The starting design is a helical minibinder of 94 residues that rests its second and third helices against the target, a eukaryotic peptide-methionine (S)-S-oxide reductase.

Target sequence: MGNELSEPTEPLNKIYPDDPIDPDTQRAAFANGCFWGTQKFFEKQFADGLKKSYVGYMGGTHESPTYNKVCNGDTGHAEVLYLEYYPSKVKYEDLCEYFWRMHDPTTLNRQGNDIGTQYRSALFYYNEDQLKIAGKVKDRIQRKINKPIVTTFEKASAFFIGEDYHQKYLENNYGGYCNHRLHW

Starting design: SALRLVREAVPRLTPLQRRLDAARSRADKDAVLAEIRREANAAFDRAEADPAIARSLLGLEHDYHSGGGDPDGAFRRLLAGLRRKVRELEREQQ

Modelled complex:
């Protein structure tokens, strides 16, 4: 049997849950609609509490996602904000509270006029503590909202860093599209 | 260049609008919409290969994909937007 795949796999700009990380930081990942708005809101709210903030794709099976492929809805990926935050400055619970506060978590596979599984409300947990904390926050938020929260809790997997022109889109494109707002 | 890409896309998509308008059954309409999606995806894949082009078309790309509940309207807005982009880029060349 010959070597049919002799070329090395080109590195994708991706981050695995078990990659080395600055020991002063922790990972978090959130999907709540168009990731341009997600990034703008989190960067404004948490500022220097965040070491890294990237928009990209997670949760699907496609190994080489691009914006266009993800937006066609057949990859299973969500539009995701990936964070490395300082737990000495920001509690994970506060990230979860803000995640729900800034979007409508009651519309299955959509956020406003953005319709598709890539725009789903999803929280990607990196460990059991995150899942437990997120569950408690969800229960608290659910008591404030008459409609069921449809946010999926998904185990974090490879994060595919989105194309450079998506990063900080609303900072770089004044007046760009954003349908996120604070609901309380 | 972004101008060349958008100038090439408009003539490919324009006949599809006429076929969409002429469709007499749901099956015919869906077939035209699928062909439109293939042509739009090919254009966006080419745009995404070049960051400068991608930046220039990103709003149109987002708007097209966001209109999944109304694919006819999404296509009409895309074609109108591409035509406006041609005018914009031609003006910038001067």

On helix 2, the binder's Asn41, Phe44, Asp45 and Glu48 gather around target Asn68. On helix 3, Ala54, Arg55, Leu58, Glu61 and His62 meet an aromatic surface that includes target Trp36, Tyr67 and Tyr165, while binder His65 reaches back to target Asn68. All structures and effects described here come from computation, not from experiment.

## Alanine at 65

With alanine in place of the binder's His65, predicted affinity falls sharply. The histidine hydrogen-bonds to target Asn68 and lies against Cys71, whereas the variant cannot be placed reliably on the target. A methyl group probably replaces neither the ring's reach nor its hydrogen bond.

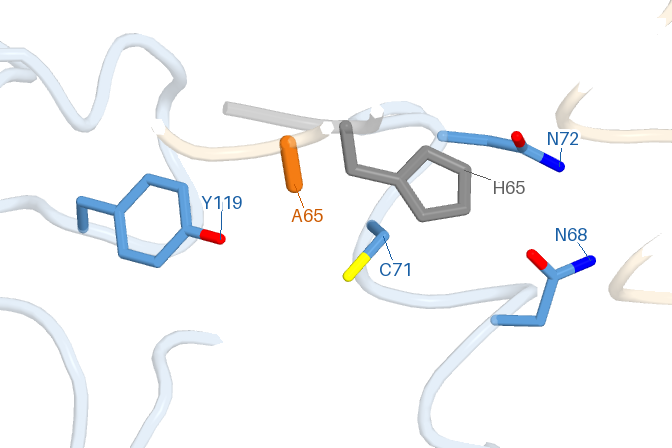
Alanine (orange, new) in place of binder His65 (gray, old), with target Asn68, Cys71, Asn72 and Tyr119 in blue. In every panel, a dashed line is a polar contact in that particular model; the discussion ignores those that don't recur across predictions.

## Glutamine at 61

Glutamine in place of Glu61 makes a better predicted binder. The side chain keeps its contact with target Tyr67 and adds a hydrogen bond to Asn68. An amide can donate hydrogen bonds as well as accept them, which may suit this neighbor better than a carboxylate does. The edit is carried forward.

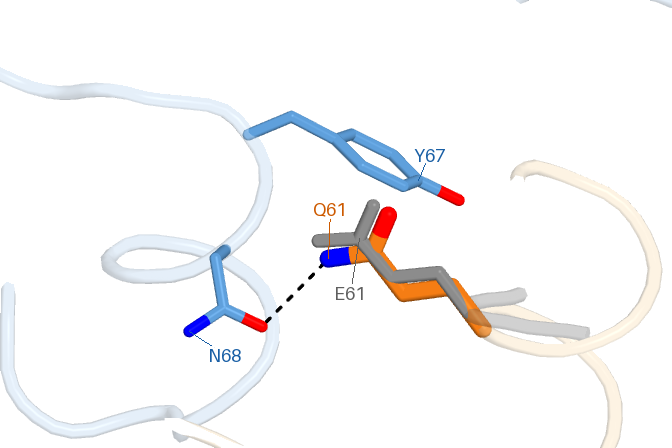
Glutamine in place of binder Glu61, beside target Tyr67 and Asn68.

## Glutamine at 45, tryptophan at 48

With glutamine in place of Asp45 and tryptophan in place of Glu48, predicted affinity falls far below that of the best design so far. Both original acids hydrogen-bond to target Asn68, and Glu48 also bonds to target Thr66. The variant has no dependable modelled position, perhaps because this network is disrupted, but the two edits' effects cannot be separated.

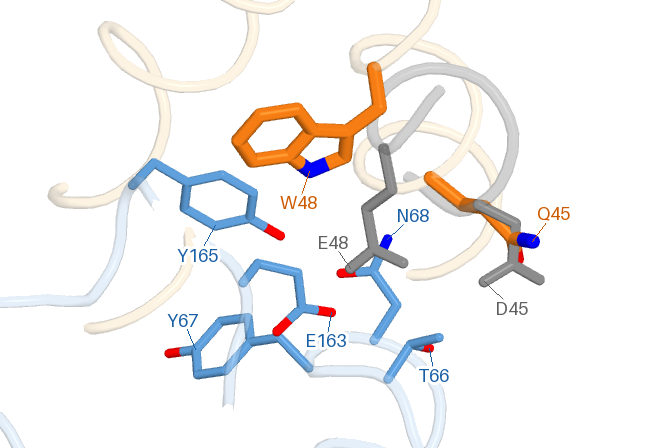
Glutamine and tryptophan in place of binder Asp45 and Glu48, near target Thr66, Tyr67 and Asn68.

## Glutamate at 41

Glutamate in place of Asn41 gives a poorer predicted binder. The asparagine hydrogen-bonds to target Asn68 and Asn72. Glutamate still bonds to Asn72 and lies against it, but now reaches Asn68 through its backbone, and binder His65 loses its own bond to Asn68. The longer, charged side chain seems to unsettle this polar cluster.

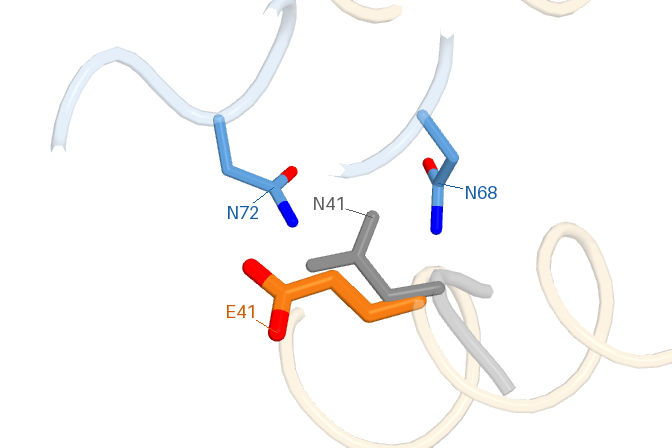
Glutamate in place of binder Asn41, with target Asn68 and Asn72.

## Arginine at 62

With arginine in place of His62, predicted affinity falls. In the best design so far, the histidine touches target Trp36 and Tyr177 and hydrogen-bonds to Asp114. Arginine keeps the aromatic contacts, reaches target Cys34, forms a salt bridge with Asp114 and bonds to the Tyr177 backbone. Elsewhere, however, binder Asn41 and Glu48 lose hydrogen bonds to target Asn68, and binder Leu58 parts from target Trp36. Those losses apparently outweigh the local gains.

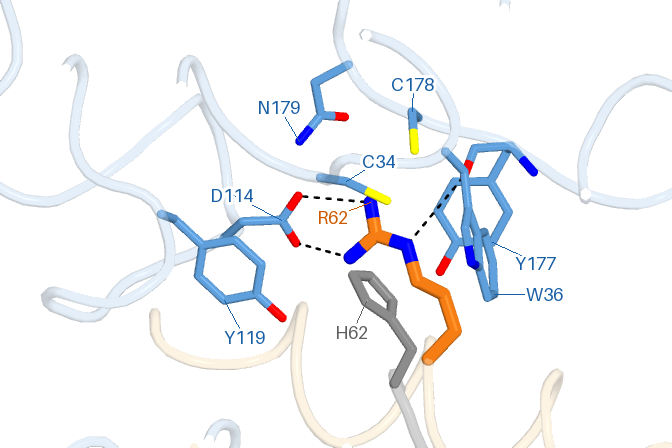
Arginine in place of binder His62, among target Cys34, Trp36, Asp114 and Tyr177.

## Phenylalanine at 55

The variant with phenylalanine in place of Arg55 is a poorer predicted binder. Arginine leans on target Tyr165, while phenylalanine touches Tyr169 and Asn173 as well. The contacts do not explain the decline.

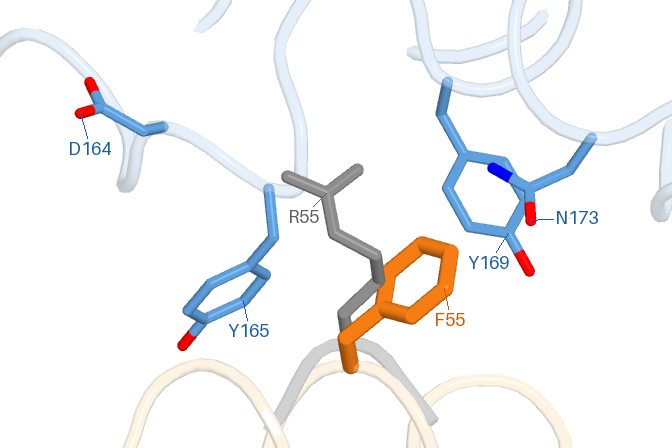
Phenylalanine in place of binder Arg55, near target Asp164, Tyr165, Tyr169 and Asn173.

## Serine at 45, tyrosine at 58

When serine stands in place of Asp45 and tyrosine in place of Leu58, predicted affinity falls steeply. The aspartate hydrogen-bonds to target Asn68, and the leucine nestles among target Trp36, Tyr67, Tyr165, His166 and Tyr169. No convincing complex emerges for the variant. Serine may be too short, tyrosine too bulky, or both.

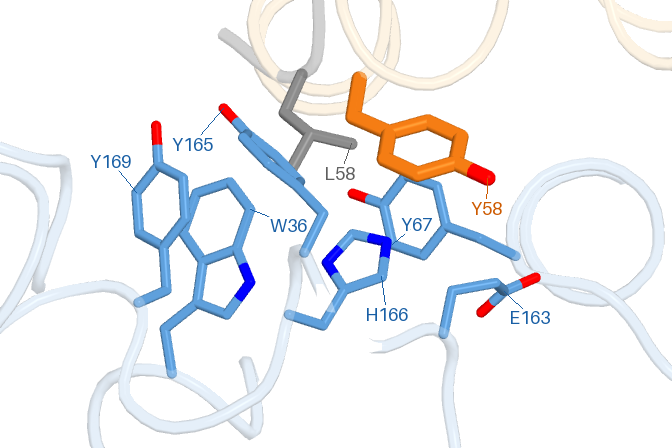
Tyrosine in place of binder Leu58, among target Trp36, Tyr67, Tyr165, His166 and Tyr169.

## Alanine at 66

With alanine in place of Ser66, predicted affinity rises. Serine hydrogen-bonds to target Asp114, whereas alanine only grazes the loop of Asn113, Asp114 and Ile115, so the contacts offer no clear reason. Alanine's stronger preference for a helix may help, as may having no hydroxyl to strip of water. The edit joins Gln61 in the best design so far.

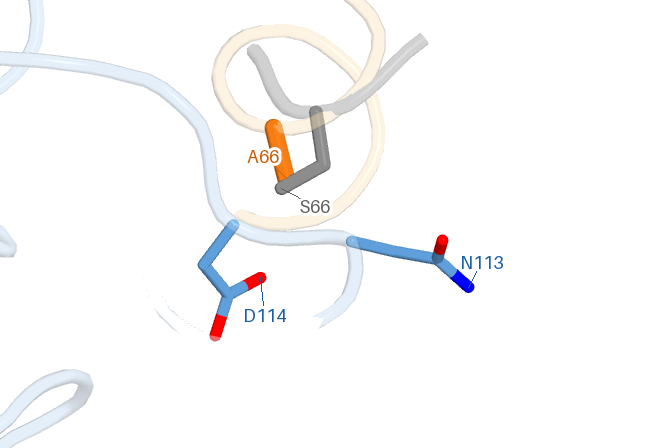
Alanine in place of binder Ser66, beside target Asn113 and Asp114.

## Phenylalanine at 54 and 62

Phenylalanine in place of both Ala54 and His62 makes a much poorer predicted binder. The alanine sits against target Tyr165, and the histidine meets target Trp36, Tyr177 and Asp114. How the variant would sit is uncertain. A ring at 54 could crowd the tyrosine, and phenylalanine at 62 cannot keep the hydrogen bond to Asp114, but neither edit is tested alone.

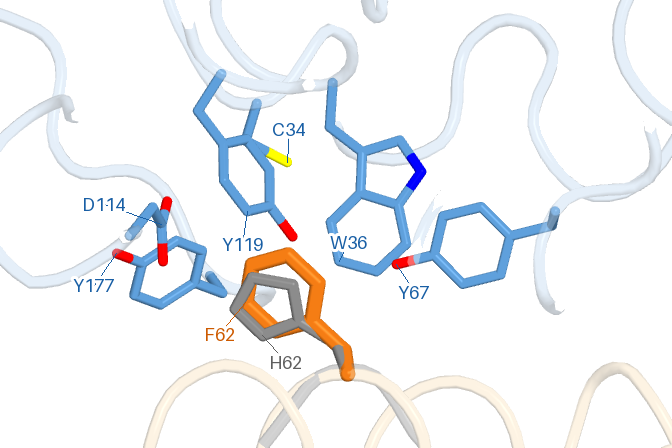
Phenylalanine in place of binder His62, with the variant laid onto the earlier design's pose near target Trp36, Asp114 and Tyr177.

## Glycine at 54

With glycine in place of Ala54, predicted affinity falls. Alanine's methyl group rests on target Tyr165, and glycine leaves only a faint contact. The loss of that small nonpolar surface, or glycine's tendency to loosen a helix, could be responsible.

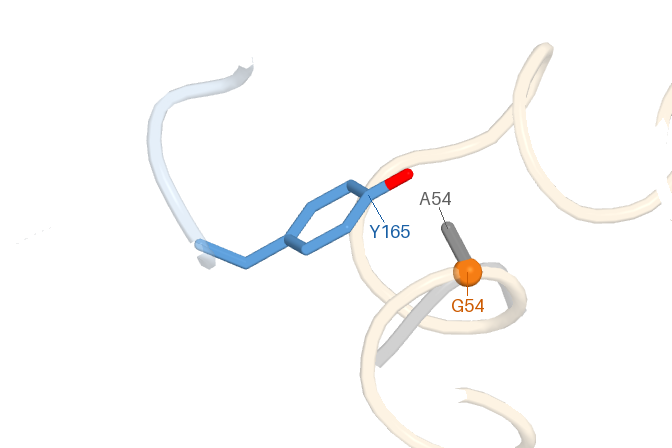
Glycine in place of binder Ala54, beside target Tyr165.

## Lysine at 66

Lysine in place of Ala66 yields a far poorer predicted binder. Like alanine, it only brushes the target, here at Asn113, Asp114 and Tyr177, and it forms no salt bridge. Binder His62 loses its hydrogen bond to target Asp114, and binder Asn41 trades its side-chain bond to target Asn68 for a backbone one. A long side chain here seems to disturb the interface while adding little.

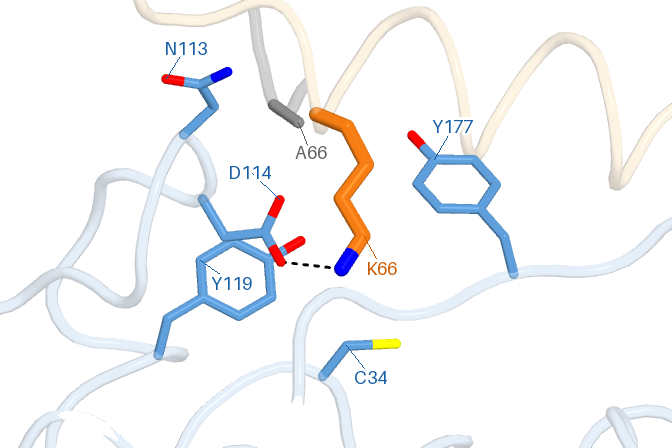
Lysine in place of binder Ala66, near target Asn113, Asp114, Tyr119 and Tyr177.

## Threonine at 48

With threonine in place of Glu48, predicted affinity falls a long way. Glutamate hydrogen-bonds to target Thr66 and the Asn68 backbone, and the variant finds no well-defined seat. Threonine is polar too, but is probably too short to make those bonds.

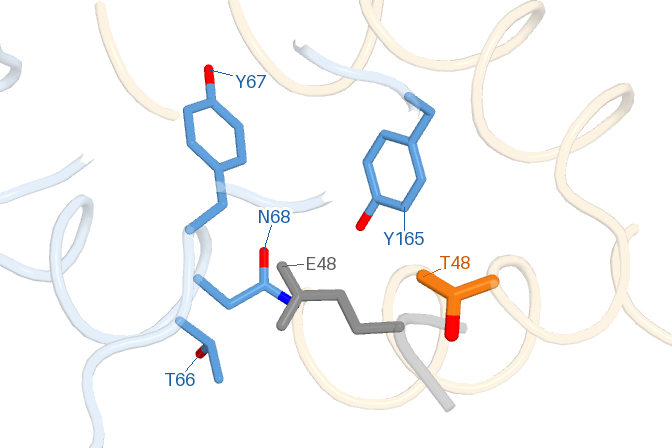
Threonine in place of binder Glu48, with target Thr66, Tyr67, Asn68 and Tyr165.

## Alanine at 48

Alanine in place of Glu48 gives a much poorer predicted binder. The bonds to target Thr66 and Asn68 vanish, leaving a glancing contact with Tyr165. Binder Asn41 also loses its hydrogen bond to target Asn68, and binder Phe44 its contact there, suggesting that the glutamate helps hold helix 2 in position.

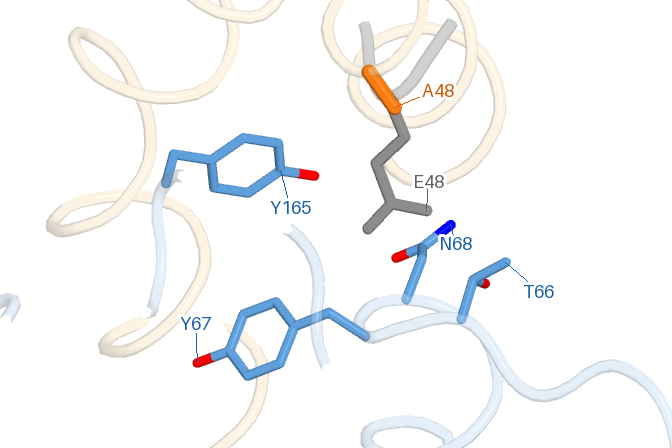
Alanine in place of binder Glu48, near target Thr66, Asn68 and Tyr165.

## Leucine at 48

With leucine in place of Glu48, predicted affinity falls sharply, and the model settles on no trustworthy arrangement. Leucine has roughly glutamate's bulk, but its side chain cannot hydrogen-bond to target Thr66 or Asn68. The position appears to need both reach and a hydrogen-bond acceptor, even with the like charge of target Glu163 nearby.

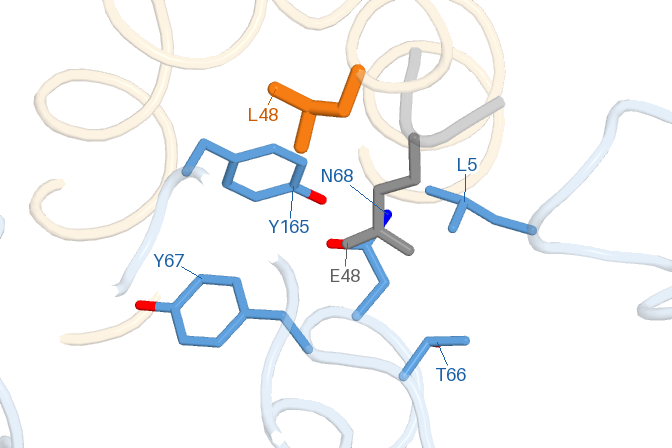
Leucine in place of binder Glu48, beside target Thr66, Tyr67 and Asn68.

## Glutamine at 58

The variant with glutamine in place of Leu58 is a far poorer predicted binder. Glutamine still touches target Trp36, Tyr165 and Tyr169 and adds hydrogen bonds to His166 and the Tyr165 backbone, but it loses leucine's contact with Tyr67. The new bonds probably fail to repay the cost of burying a polar amide among aromatic rings.

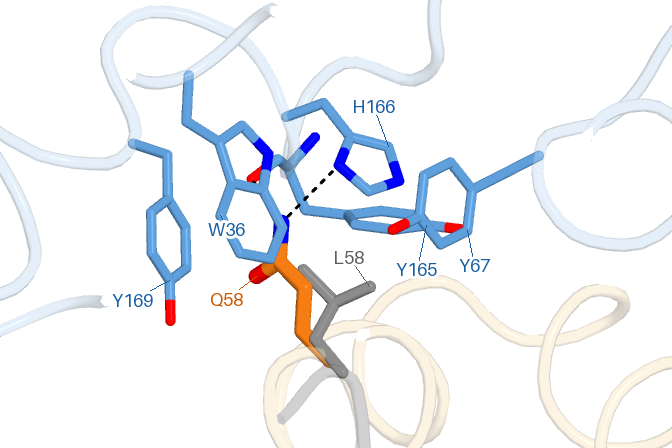
Glutamine in place of binder Leu58, among target Trp36, Tyr67, Tyr165, His166 and Tyr169.

## Arginine at 49 and 68

With arginine in place of both Ala49 and Gly68 of the binder, predicted affinity rises. Neither original residue has a lasting contact with the target, and nor does Arg49. Binder Arg68, in a loop, lies along target Ile115 and hydrogen-bonds to the backbones of Cys71 and Ile115. Binder Ala66 gains contact with target Tyr119, while binder His62 loses its bond to target Asp114. The contacts point toward Arg68, but no variant isolates it, and both edits are kept.

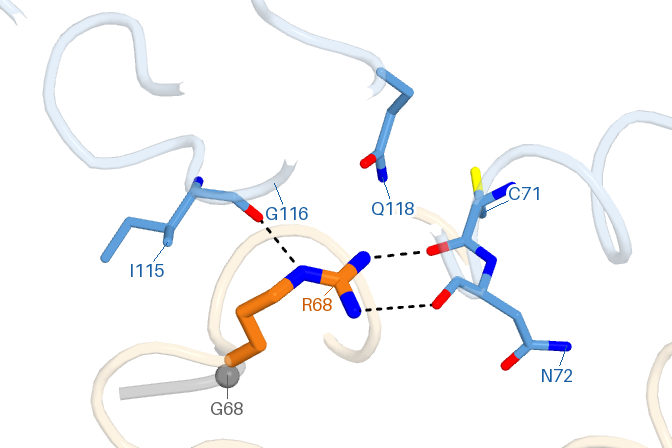
Arginine in place of binder Gly68, near target Cys71, Asn72, Ile115 and Gly116.

## Tryptophan at 37

Tryptophan in place of Arg37 makes a much poorer predicted binder. Both side chains hydrogen-bond to target Asn72 from helix 2, so the contacts leave the result unexplained. Arginine's charge or flexibility may matter.

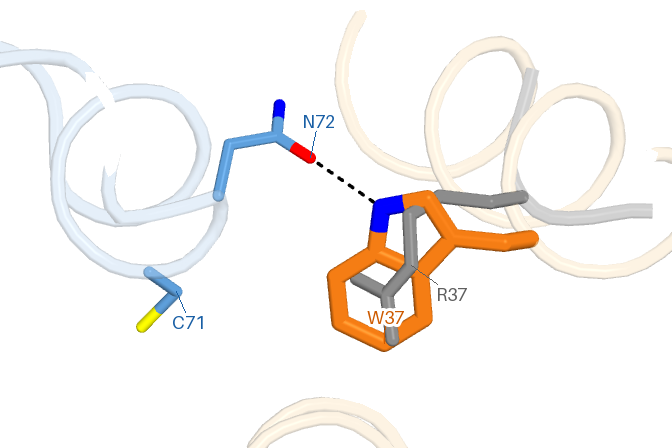
Tryptophan in place of binder Arg37, with target Cys71 and Asn72.

## The resulting design and what the predictions favor

The best design overall carries arginine in place of Ala49, glutamine in place of Glu61, alanine in place of Ser66 and arginine in place of Gly68. It is a far better predicted binder than the start, and its interface is modelled with confidence.

Final design: SALRLVREAVPRLTPLQRRLDAARSRADKDAVLAEIRREANAAFDRAERDPAIARSLLGLQHDYHAGRGDPDGAFRRLLAGLRRKVRELEREQQ

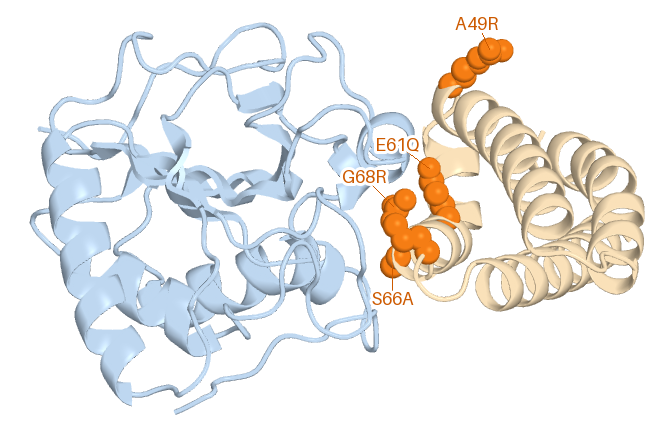
The whole final complex, with the target pale blue, the binder pale orange and the side chains that differ from the start as orange spheres.

Around target Thr66, Asn68 and Asn72, the predictions favor polar side chains of the appropriate length: glutamate at binder position 48, histidine at 65, and amides at 41 and 61. Arginine is preferred to tryptophan at 37. Binder Phe44 and Asp45 share this patch, though neither is tested alone.

On the target's aromatic surface, they favor nonpolar leucine at binder position 58, flanked by alanine at 54, arginine at 55 and histidine at 62. Beside the target loop bearing Asp114 and Ile115, they favor a small alanine at binder position 66 and, as a pair with Arg49, an arginine at 68 that reaches the target's backbone.

The predictions argue against shortening binder Glu48 or His65, making 48 nonpolar or 58 polar, and placing glycine at 54 or lysine at 66. Every variant that introduces phenylalanine, tyrosine or tryptophan fares worse, though several carry a second edit. Added contacts alone are a poor guide, especially when they come at the expense of the hydrogen bonds around target Asn68.